Biochemist: The target is the aminodeoxyfutalosine deaminase/imidazolonepropionase-like composite domain-containing protein from Streptomycetaceae.

Target sequence: MLTIHTADVLAPGGESPSVPGGAVLVEGRAIAAVGTYGELTAAHPTARVRRWPGTITPGLLNPDGPELLERSYHPDPREDLGSEPLTGEALSALDMTEARWGASARRGVQRLLAQGTVAVTGPLRRPTVIDAVHRSGLTIEHGVTPMPLRPGGDATFAIFDATECVATVIRGRLLHRRR

Starting binder sequence: SEDDEIMERQLEALGRRIERLKSSGGNNLFVRSLERNLAIVYSNILRTRRRRRRDDDDDDDDDD

A model of the two together, with the target as the first chain:
Amino acid sequence: MLTIHTADVLAPGGESPSVPGGAVLVEGRAIAAVGTYGELTAAHPTARVRRWPGTITPGLLNPDGPELLERSYHPDPREDLGSEPLTGEALSALDMTEARWGASARRGVQRLLAQGTVAVTGPLRRPTVIDAVHRSGLTIEHGVTPMPLRPGGDATFAIFDATECVATVIRGRLLHRRR
Amino acid sequence: SEDDEIMERQLEALGRRIERLKSSGGNNLFVRSLERNLAIVYSNILRTRRRRRRDDDDDDDDDD
């Protein structure tokens, strides 16, 4: 299946110029083409079209995987522990289990996806946390910067309407959408 | 142009939000994460825009 994602601007990163009314053509897990919306729809008239406001940009890397996911607890709203991550002594006071770490990691990952994040820097040690990250579609990296959007690359990008992430796509899958 | 105006509005909004996040949020890692992400988006738009402008201005000077 072919899907064209288009926005007000495509900012591919790297050496490639920005493309007003730009678009990326996604085939499976990969970018098959980049260009203007007009060029891509003319070449692929049966492709599915998804229109977004704002700017398509490479997906982002969070360098703090262990701190965010294994040294912070992300509360369930029903726990009456507030909405902020718990660290340090507050975390030490909790009765943590592996299941509780897994649930915390799933909540943290969803928040990262909502910010346009597609990868975290490891290492991660807890199997339940590692599973939560892998199931979300995020990757665990070792300091690799996000790659520019280009043909042959992974269909991994974020879309920002000014300052709000409205979509996060990882290997062709739409994993976050505003609203 | 209309295209340049759209990009300039995006950059202006990003710049203002990044500055507000820098002056608030303390040690909250999700606030730092958002600030970092927006700074990179800003840089991607700005860097790509500048290269495009130079290419447009200088593309056909190679006659010797």
């Amino acid at each position: 299946m072919l899907t064209i994602h288009t926005a007000d601007v495509l900012a591919p990163g790297g050496e490639s110029p920005s493309v007003p009314g730009g678009a990326v053509l996604v085939e499976g897990r990969a970018i098959a083409a980049v260009g203007t919306y007009g060029e891509l729809t003319a070449a692929h008239p049966t492709a599915r079209v998804r229109r977004w406001p704002g700017t398509i940009t490479p997906g982002l890397l969070n360098p703090d995987g262990p701190e965010l996911l294994e040294r912070s607890y992300h509360p369930d709203p029903r726990e009456d522990l507030g909405s902020e991550p718990l660290t340090g002594e507050a975390l030490s006071a909790l009765d943590m289990t592996e299941a509780r770490w897994g649930a915390s990691a799933r909540r943290g990952v969803q928040r990262l996806l909502a910010q346009g994040t597609v990868a975290v820097t490891g290492p991660l040690r807890r199997p339940t946390v590692i599973d939560a990250v892998h199931r979300s579609g995020l990757t665990i990296e070792h300091g690799v910067t996000p790659m520019p959007l280009r043909p042959g690359g992974d269909a991994t990008f974020a879309i920002f309407d000014a300052t709000e992430c409205v979509a996060t796509v990882i290997r062709g899958r739409l994993l976050h959408r505003r609203r | 142009s209309e295209d340049d105006e759209i990009m300039e509005r995006q950059l202006e909004a990003l710049g203002r939000r990044i500055e507000r996040l820098k002056s608030s949020g303390g040690n909250n890692l999700f606030v730092r994460s958002l600030e970092r992400n927006l700074a990179i988006v800003y840089s991607n738009i700005l860097r790509t825009r500048r290269r495009r402008r130079r290419d447009d201005d200088d593309d056909d000077d190679d006659d010797d």

Structural biologist: All structures and effects on binding here are a prediction model's presumably reasonable guesses, not measurements.

Biochemist: Is binding impaired by changing the binder's L to F at position 29, F to M at 30 and N to T at 44?

Structural biologist: Yes, severely, the prediction says. No reliable complex forms. In the parent sequence, at the start of helix 2, L29 touches target E67 and L68, while F30 nestles among target L68, H74, P85, R111 and L112. Farther along, N44 hydrogen-bonds to target T57. Disturbing the ring's niche may matter, but the mutations aren't separable.

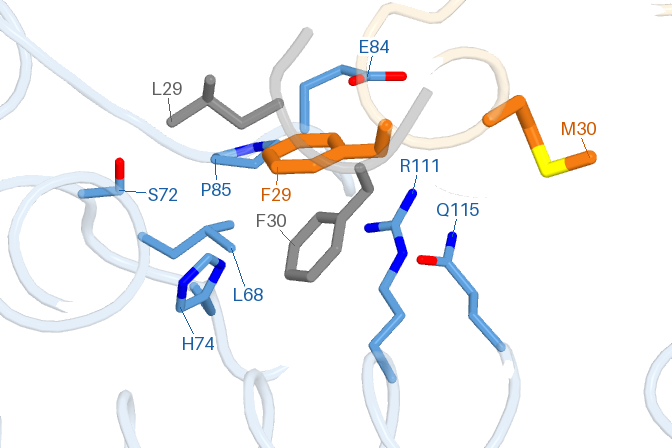
F to M at 30 and L to F at 29, overlaid on the parent pose near target L68, H74 and R111, with old side chains gray, new ones orange and target residues blue. Only one of the repeated predictions is pictured each time, with dashes for its possible hydrogen bonds; a bond that most other predictions lack is treated as absent in the text.

Biochemist: Is the variant with I to K at 6, R to Q at 17 and N to K at 37 stronger or weaker than the parent sequence?

Structural biologist: Much weaker, as modelled, with no dependable pose. In helix 1, I6 only grazes the target and R17 rests on target T163. Binder N37 hydrogen-bonds to target T117 and the Q115 backbone, an arrangement a long, charged lysine probably can't reproduce.

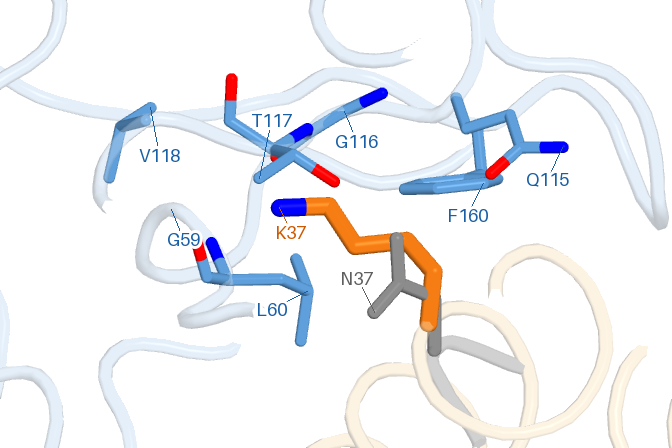
N to K at 37, overlaid on the parent pose near target L60, Q115 and T117.

Biochemist: Do R to L at 17, L to I at 29 and F to S at 30 sacrifice binding strength?

Structural biologist: Yes, predicted strength falls. The binder shifts. Its L17 adds contact with target F160 and I29 moves to target D64, but S30 keeps only target L68 from the ring's surroundings. Binder L14 also leaves target A162 and T163. Serine is probably too small for that niche.

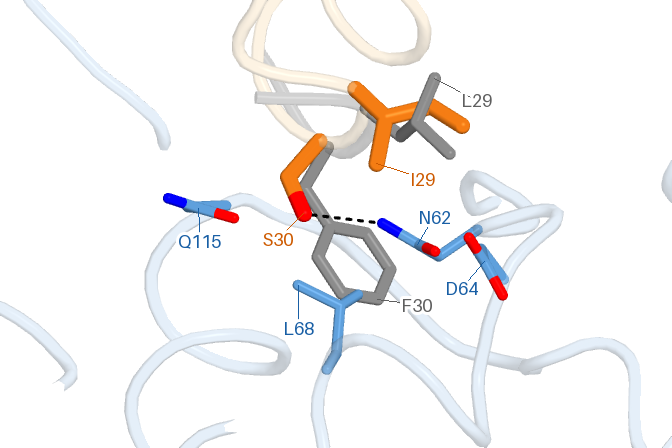
F to S at 30 and L to I at 29, with the old binder overlaid on the new pose near target D64 and L68.

Biochemist: With N to H at 28, L to K at 38 and R to H at 52, would you call the result stronger or weaker?

Structural biologist: Far weaker in the prediction, which finds no convincing placement. Normally the binder's loop residue N28 hydrogen-bonds to target E84, R52 touches target P20, and L38 sits against target F160 and T163. Burying a charge beside that phenylalanine could be costly.

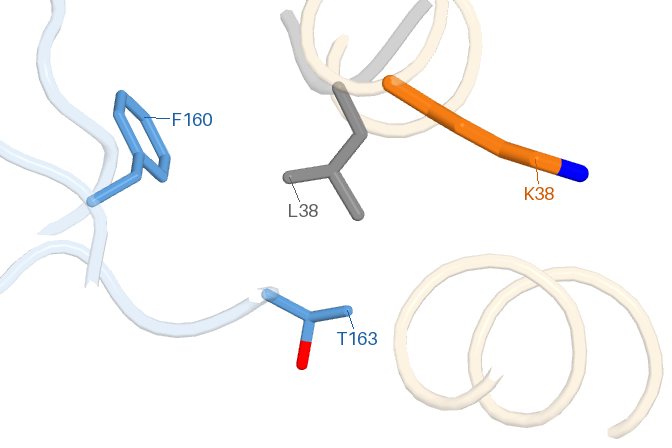
L to K at 38, overlaid on the parent pose near target F160 and T163.

Biochemist: What happens to binding with L to P at 29, N to Y at 44 and T to G at 48?

Structural biologist: It probably improves, and this becomes the parent sequence. Binder P29 now touches target T87, and proline often suits a helix's first turn. Y44 trades a hydrogen bond for broader packing against target G13, T57 and P58. Where T48 leaned on target P17 and S18, G48 makes a backbone-to-backbone hydrogen bond with S18, perhaps because glycine allows a closer approach. Any of these could contribute.

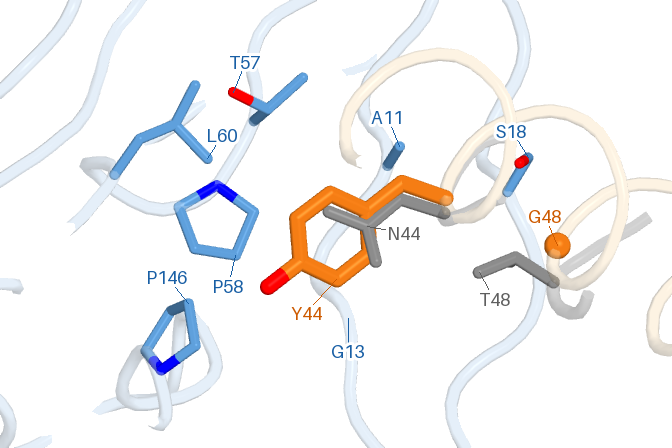
N to Y at 44 and T to G at 48, near target G13, S18, T57 and P58.

Biochemist: Where does R to K at 17, N to Q at 37 and D to K at 56 land relative to that parent?

Structural biologist: Below it in predicted binding. Binder K17 still touches target T163, and position 56 has no lasting contact either way. Q37 keeps target L60 and T117 but loses the hydrogen bond to the Q115 backbone, suggesting that even one extra carbon spoils the fit.

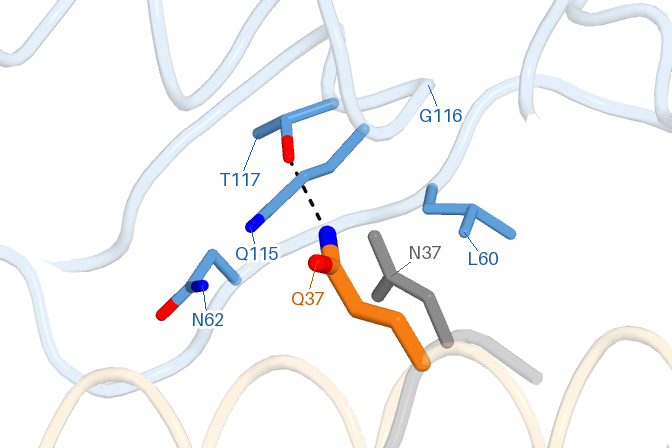
N to Q at 37, near target L60, Q115 and T117.

Biochemist: Is binding impaired by I to L at 6, M to I at 7 and P to F at 29?

Structural biologist: Yes, heavily, according to the model, which can't settle on a pose. The parent's I6 is peripheral, M7 touches target S18 and P20, and P29 meets target T87. Both variants with F29 lose their pose, so a ring may fit poorly there, though neither isolates it.

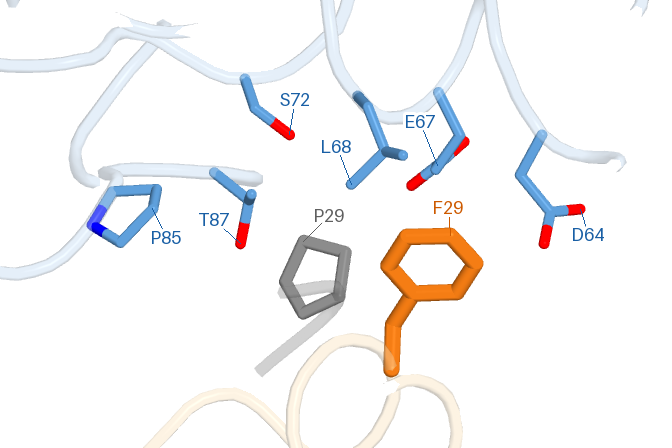
P to F at 29, near target E67, L68 and T87.

Biochemist: Is the variant with L to V at 14, I to T at 40 and I to L at 45 stronger or weaker?

Structural biologist: Weaker, by prediction. Binder V14 keeps target A162 but no longer reaches T163. T40 still meets target L60, L45 only brushes target T55, and G48 loses its bond to target S18. Small packing losses plausibly add up.

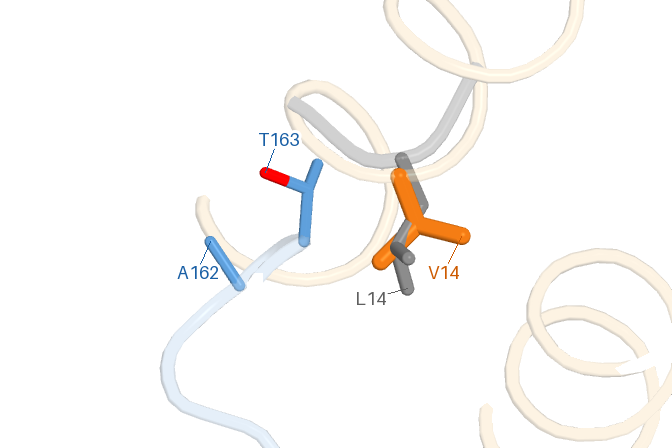
L to V at 14, near target A162 and T163.

Biochemist: Do L to A at 34, L to F at 38 and I to V at 45 sacrifice strength?

Structural biologist: Yes, a great deal of predicted strength, leaving no trustworthy pose. In the parent, these helix 2 residues meet target Q115, the F160 and T163 patch, and T55, respectively. All stay hydrophobic, so shape is the likely problem: positions 34 and 45 shrink while 38 grows.

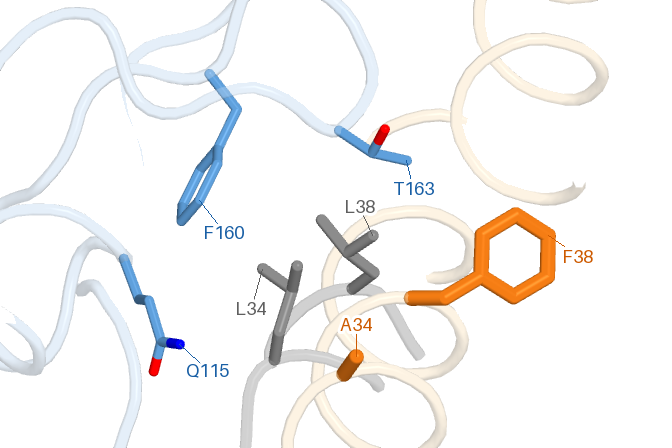
L to F at 38 and L to A at 34, near target Q115, F160 and T163.

Biochemist: With D to G at 3, L to F at 14 and I to Y at 40, is the result stronger or weaker?

Structural biologist: Much weaker, the model suggests, with the binder's placement uncertain. The parent's D3 touches target P20, L14 covers target A162 and T163, and I40 meets target L60. The new rings may crowd the interface, and glycine may fray helix 1.

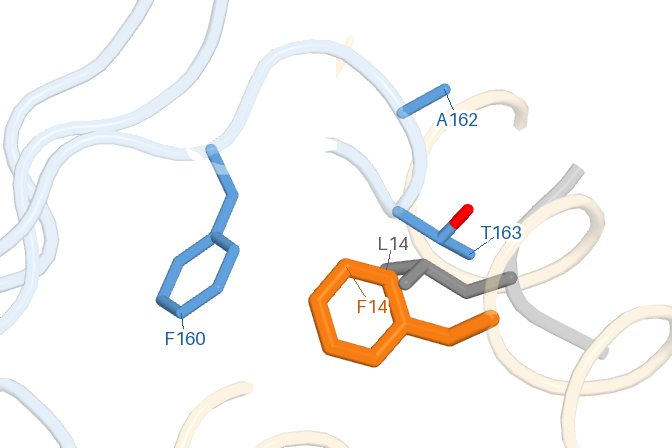
L to F at 14, near target F160, A162 and T163.

Biochemist: What happens with P to E at 29, R to F at 36 and I to T at 45?

Structural biologist: Binding probably deteriorates sharply, and no credible complex emerges. In the parent these positions rest on target T87, P63 and T55, respectively. The binder's new glutamate might be repelled by nearby target E67, but the contacts don't identify a cause.

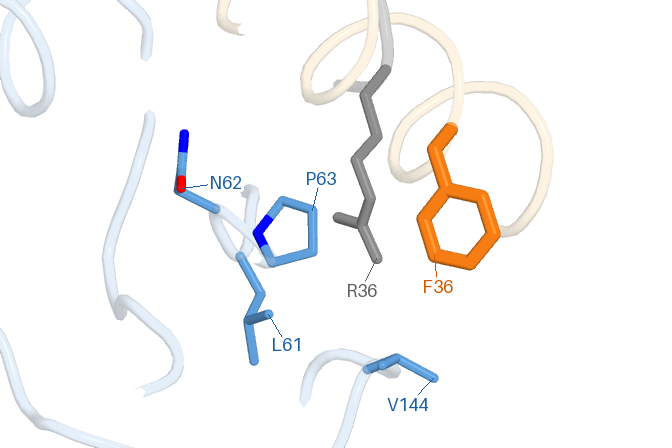
R to F at 36, near target N62 and P63.

Biochemist: Where does F to L at 30, L to M at 34 and Y to G at 44 land?

Structural biologist: About on par with the parent in predicted binding, and the parent stays. Binder L30 gives up target L68 and L112 but holds H74 and R111 and adds P85. M34 still touches target Q115, while G44 loses the tyrosine's packing. Apparently neither ring is indispensable in this combination.

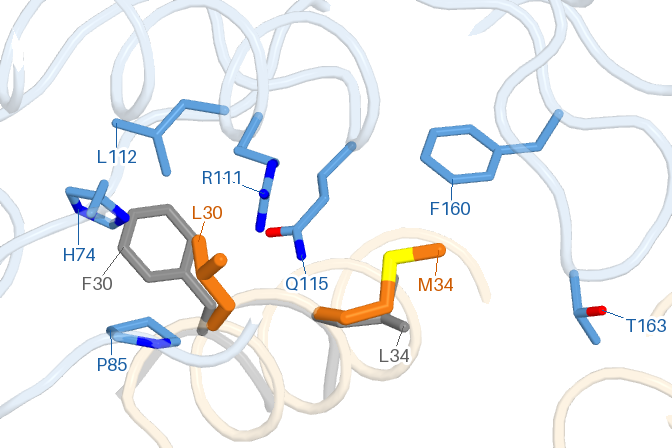
F to L at 30 and L to M at 34, near target H74, P85, R111 and Q115.

Biochemist: Is binding impaired by F to S at 30, S to L at 33 and R to H at 52?

Structural biologist: Yes, the predicted loss is large. Binder S30 leaves the niche nearly empty, and H52 lets go of target P20. L33 touches target N62 but can't replace serine's hydrogen bonds to N62 and Q115. Binder N37 also loses its bond to target Q115, so both packing and polar anchoring seem to suffer.

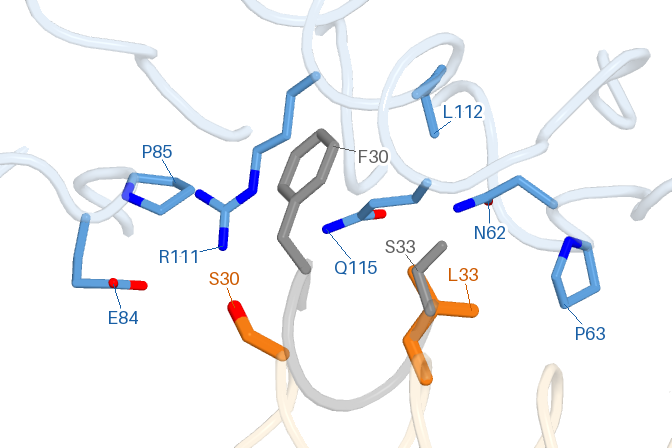
F to S at 30 and S to L at 33, near target N62, R111 and Q115.

Biochemist: Is the variant with Q to Y at 10, N to H at 37 and V to M at 41 stronger or weaker?

Structural biologist: Far weaker, as computed, without a reliable pose. The parent's Q10 hydrogen-bonds to target T55, N37 bridges target Q115 and T117, and V41 fits against target T57 and F160. Each replacement is larger, so crowding is plausible.

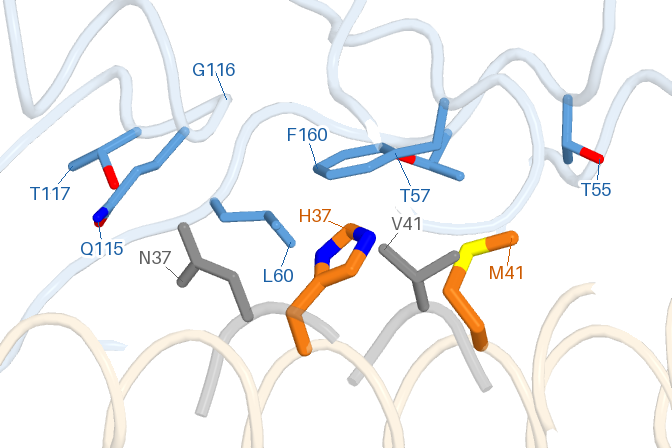
N to H at 37 and V to M at 41, overlaid on the parent pose near target T57, T117 and F160.

Biochemist: Do Q to W at 10, L to F at 34 and R to Q at 52 sacrifice strength?

Structural biologist: Yes, predicted strength drops steeply. Binder W10 swaps the hydrogen bond to target T55 for contact with target V9, and I45 loses T55 too. F34 still touches target Q115, but Q52 drifts off target P20. The added bulk apparently doesn't repay those losses.

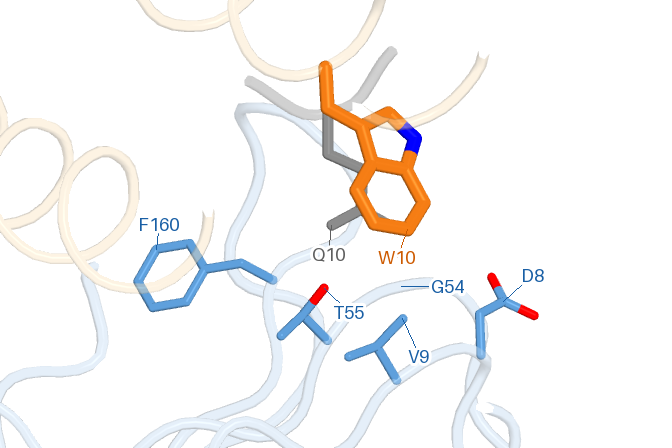
Q to W at 10, near target V9 and T55.

Biochemist: With L to Q at 38, R to L at 51 and R to D at 52, would you call it stronger or weaker?

Structural biologist: Much weaker in the model, which finds no firm placement. The parent's R51 forms a salt bridge with target E15 and hydrogen-bonds to that loop's backbone, which a leucine side chain cannot do. Binder D52 brings negative charge near the same loop, and Q38 puts a polar group by target F160. Any of these could hurt.

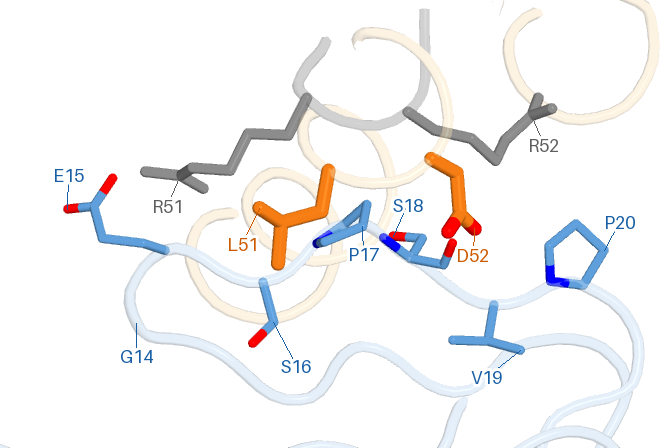
R to L at 51 and R to D at 52, overlaid on the parent pose near target E15, P17 and P20.

Biochemist: What happens with F to W at 30, I to Q at 40 and R to Y at 52?

Structural biologist: Binding probably improves, and all these mutations are kept. Binder W30 occupies much the same niche, adds target P85 and hydrogen-bonds to target S72, presumably through its ring NH. Q40 keeps target L60 and gains a hydrogen bond to the target's L61 backbone. Y52 lies against target P20, a favorable kind of ring pairing. Adding hydrogen bonds while retaining packing may explain the gain, though the credit can't be divided.

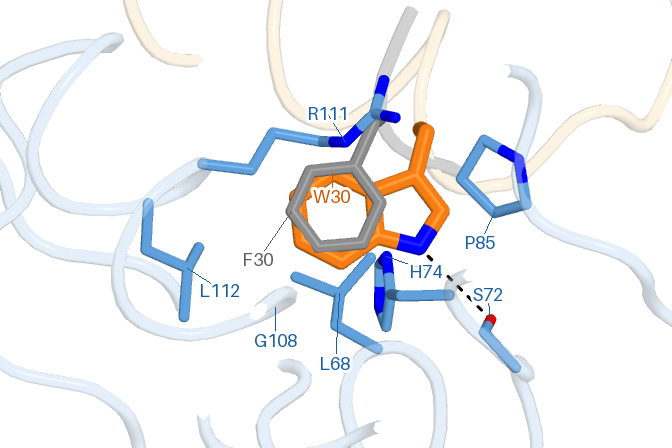
F to W at 30, near target L68, S72, H74, P85 and R111.

Biochemist: Which design is best overall?

Structural biologist: That variant, with a confidently modelled interface and better predicted binding than the start. It carries P29, W30, Q40, Y44, G48 and Y52.

Final sequence: SEDDEIMERQLEALGRRIERLKSSGGNNPWVRSLERNLAQVYSYILRGRRRYRRDDDDDDDDDD

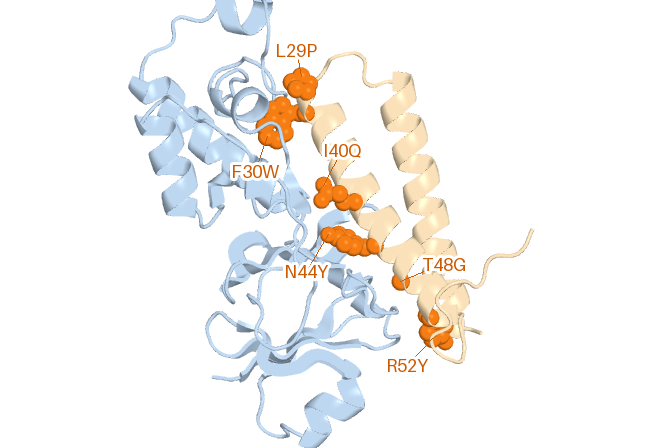
The whole final complex, with the target pale blue, the binder pale orange and side chains that differ from the start as orange spheres.

Biochemist: What does this target want from a binder?

Structural biologist: Since every variant combines mutations, the preferences are inferences. The predictions favor an interface carried mainly by helix 2, with a large hydrophobic residue at binder position 30, best seen as tryptophan, in the niche around target H74 and R111. They favor small polar S33 and N37 bonding to target N62, Q115 and T117, and aliphatic L14, L38, V41 and I45 against the surface around target F160, T163 and T55. Binder Q10 and Q40 supply hydrogen bonds, and R51 pairs with target E15. Binder P29, Y44, G48 and Y52 accompany the gains, though Y44 appears replaceable.

On the binder, the predictions argue against serine at 30, replacing N37 or L38, aromatic rings at 10, 14 or 29, and removing the positive charge at 51.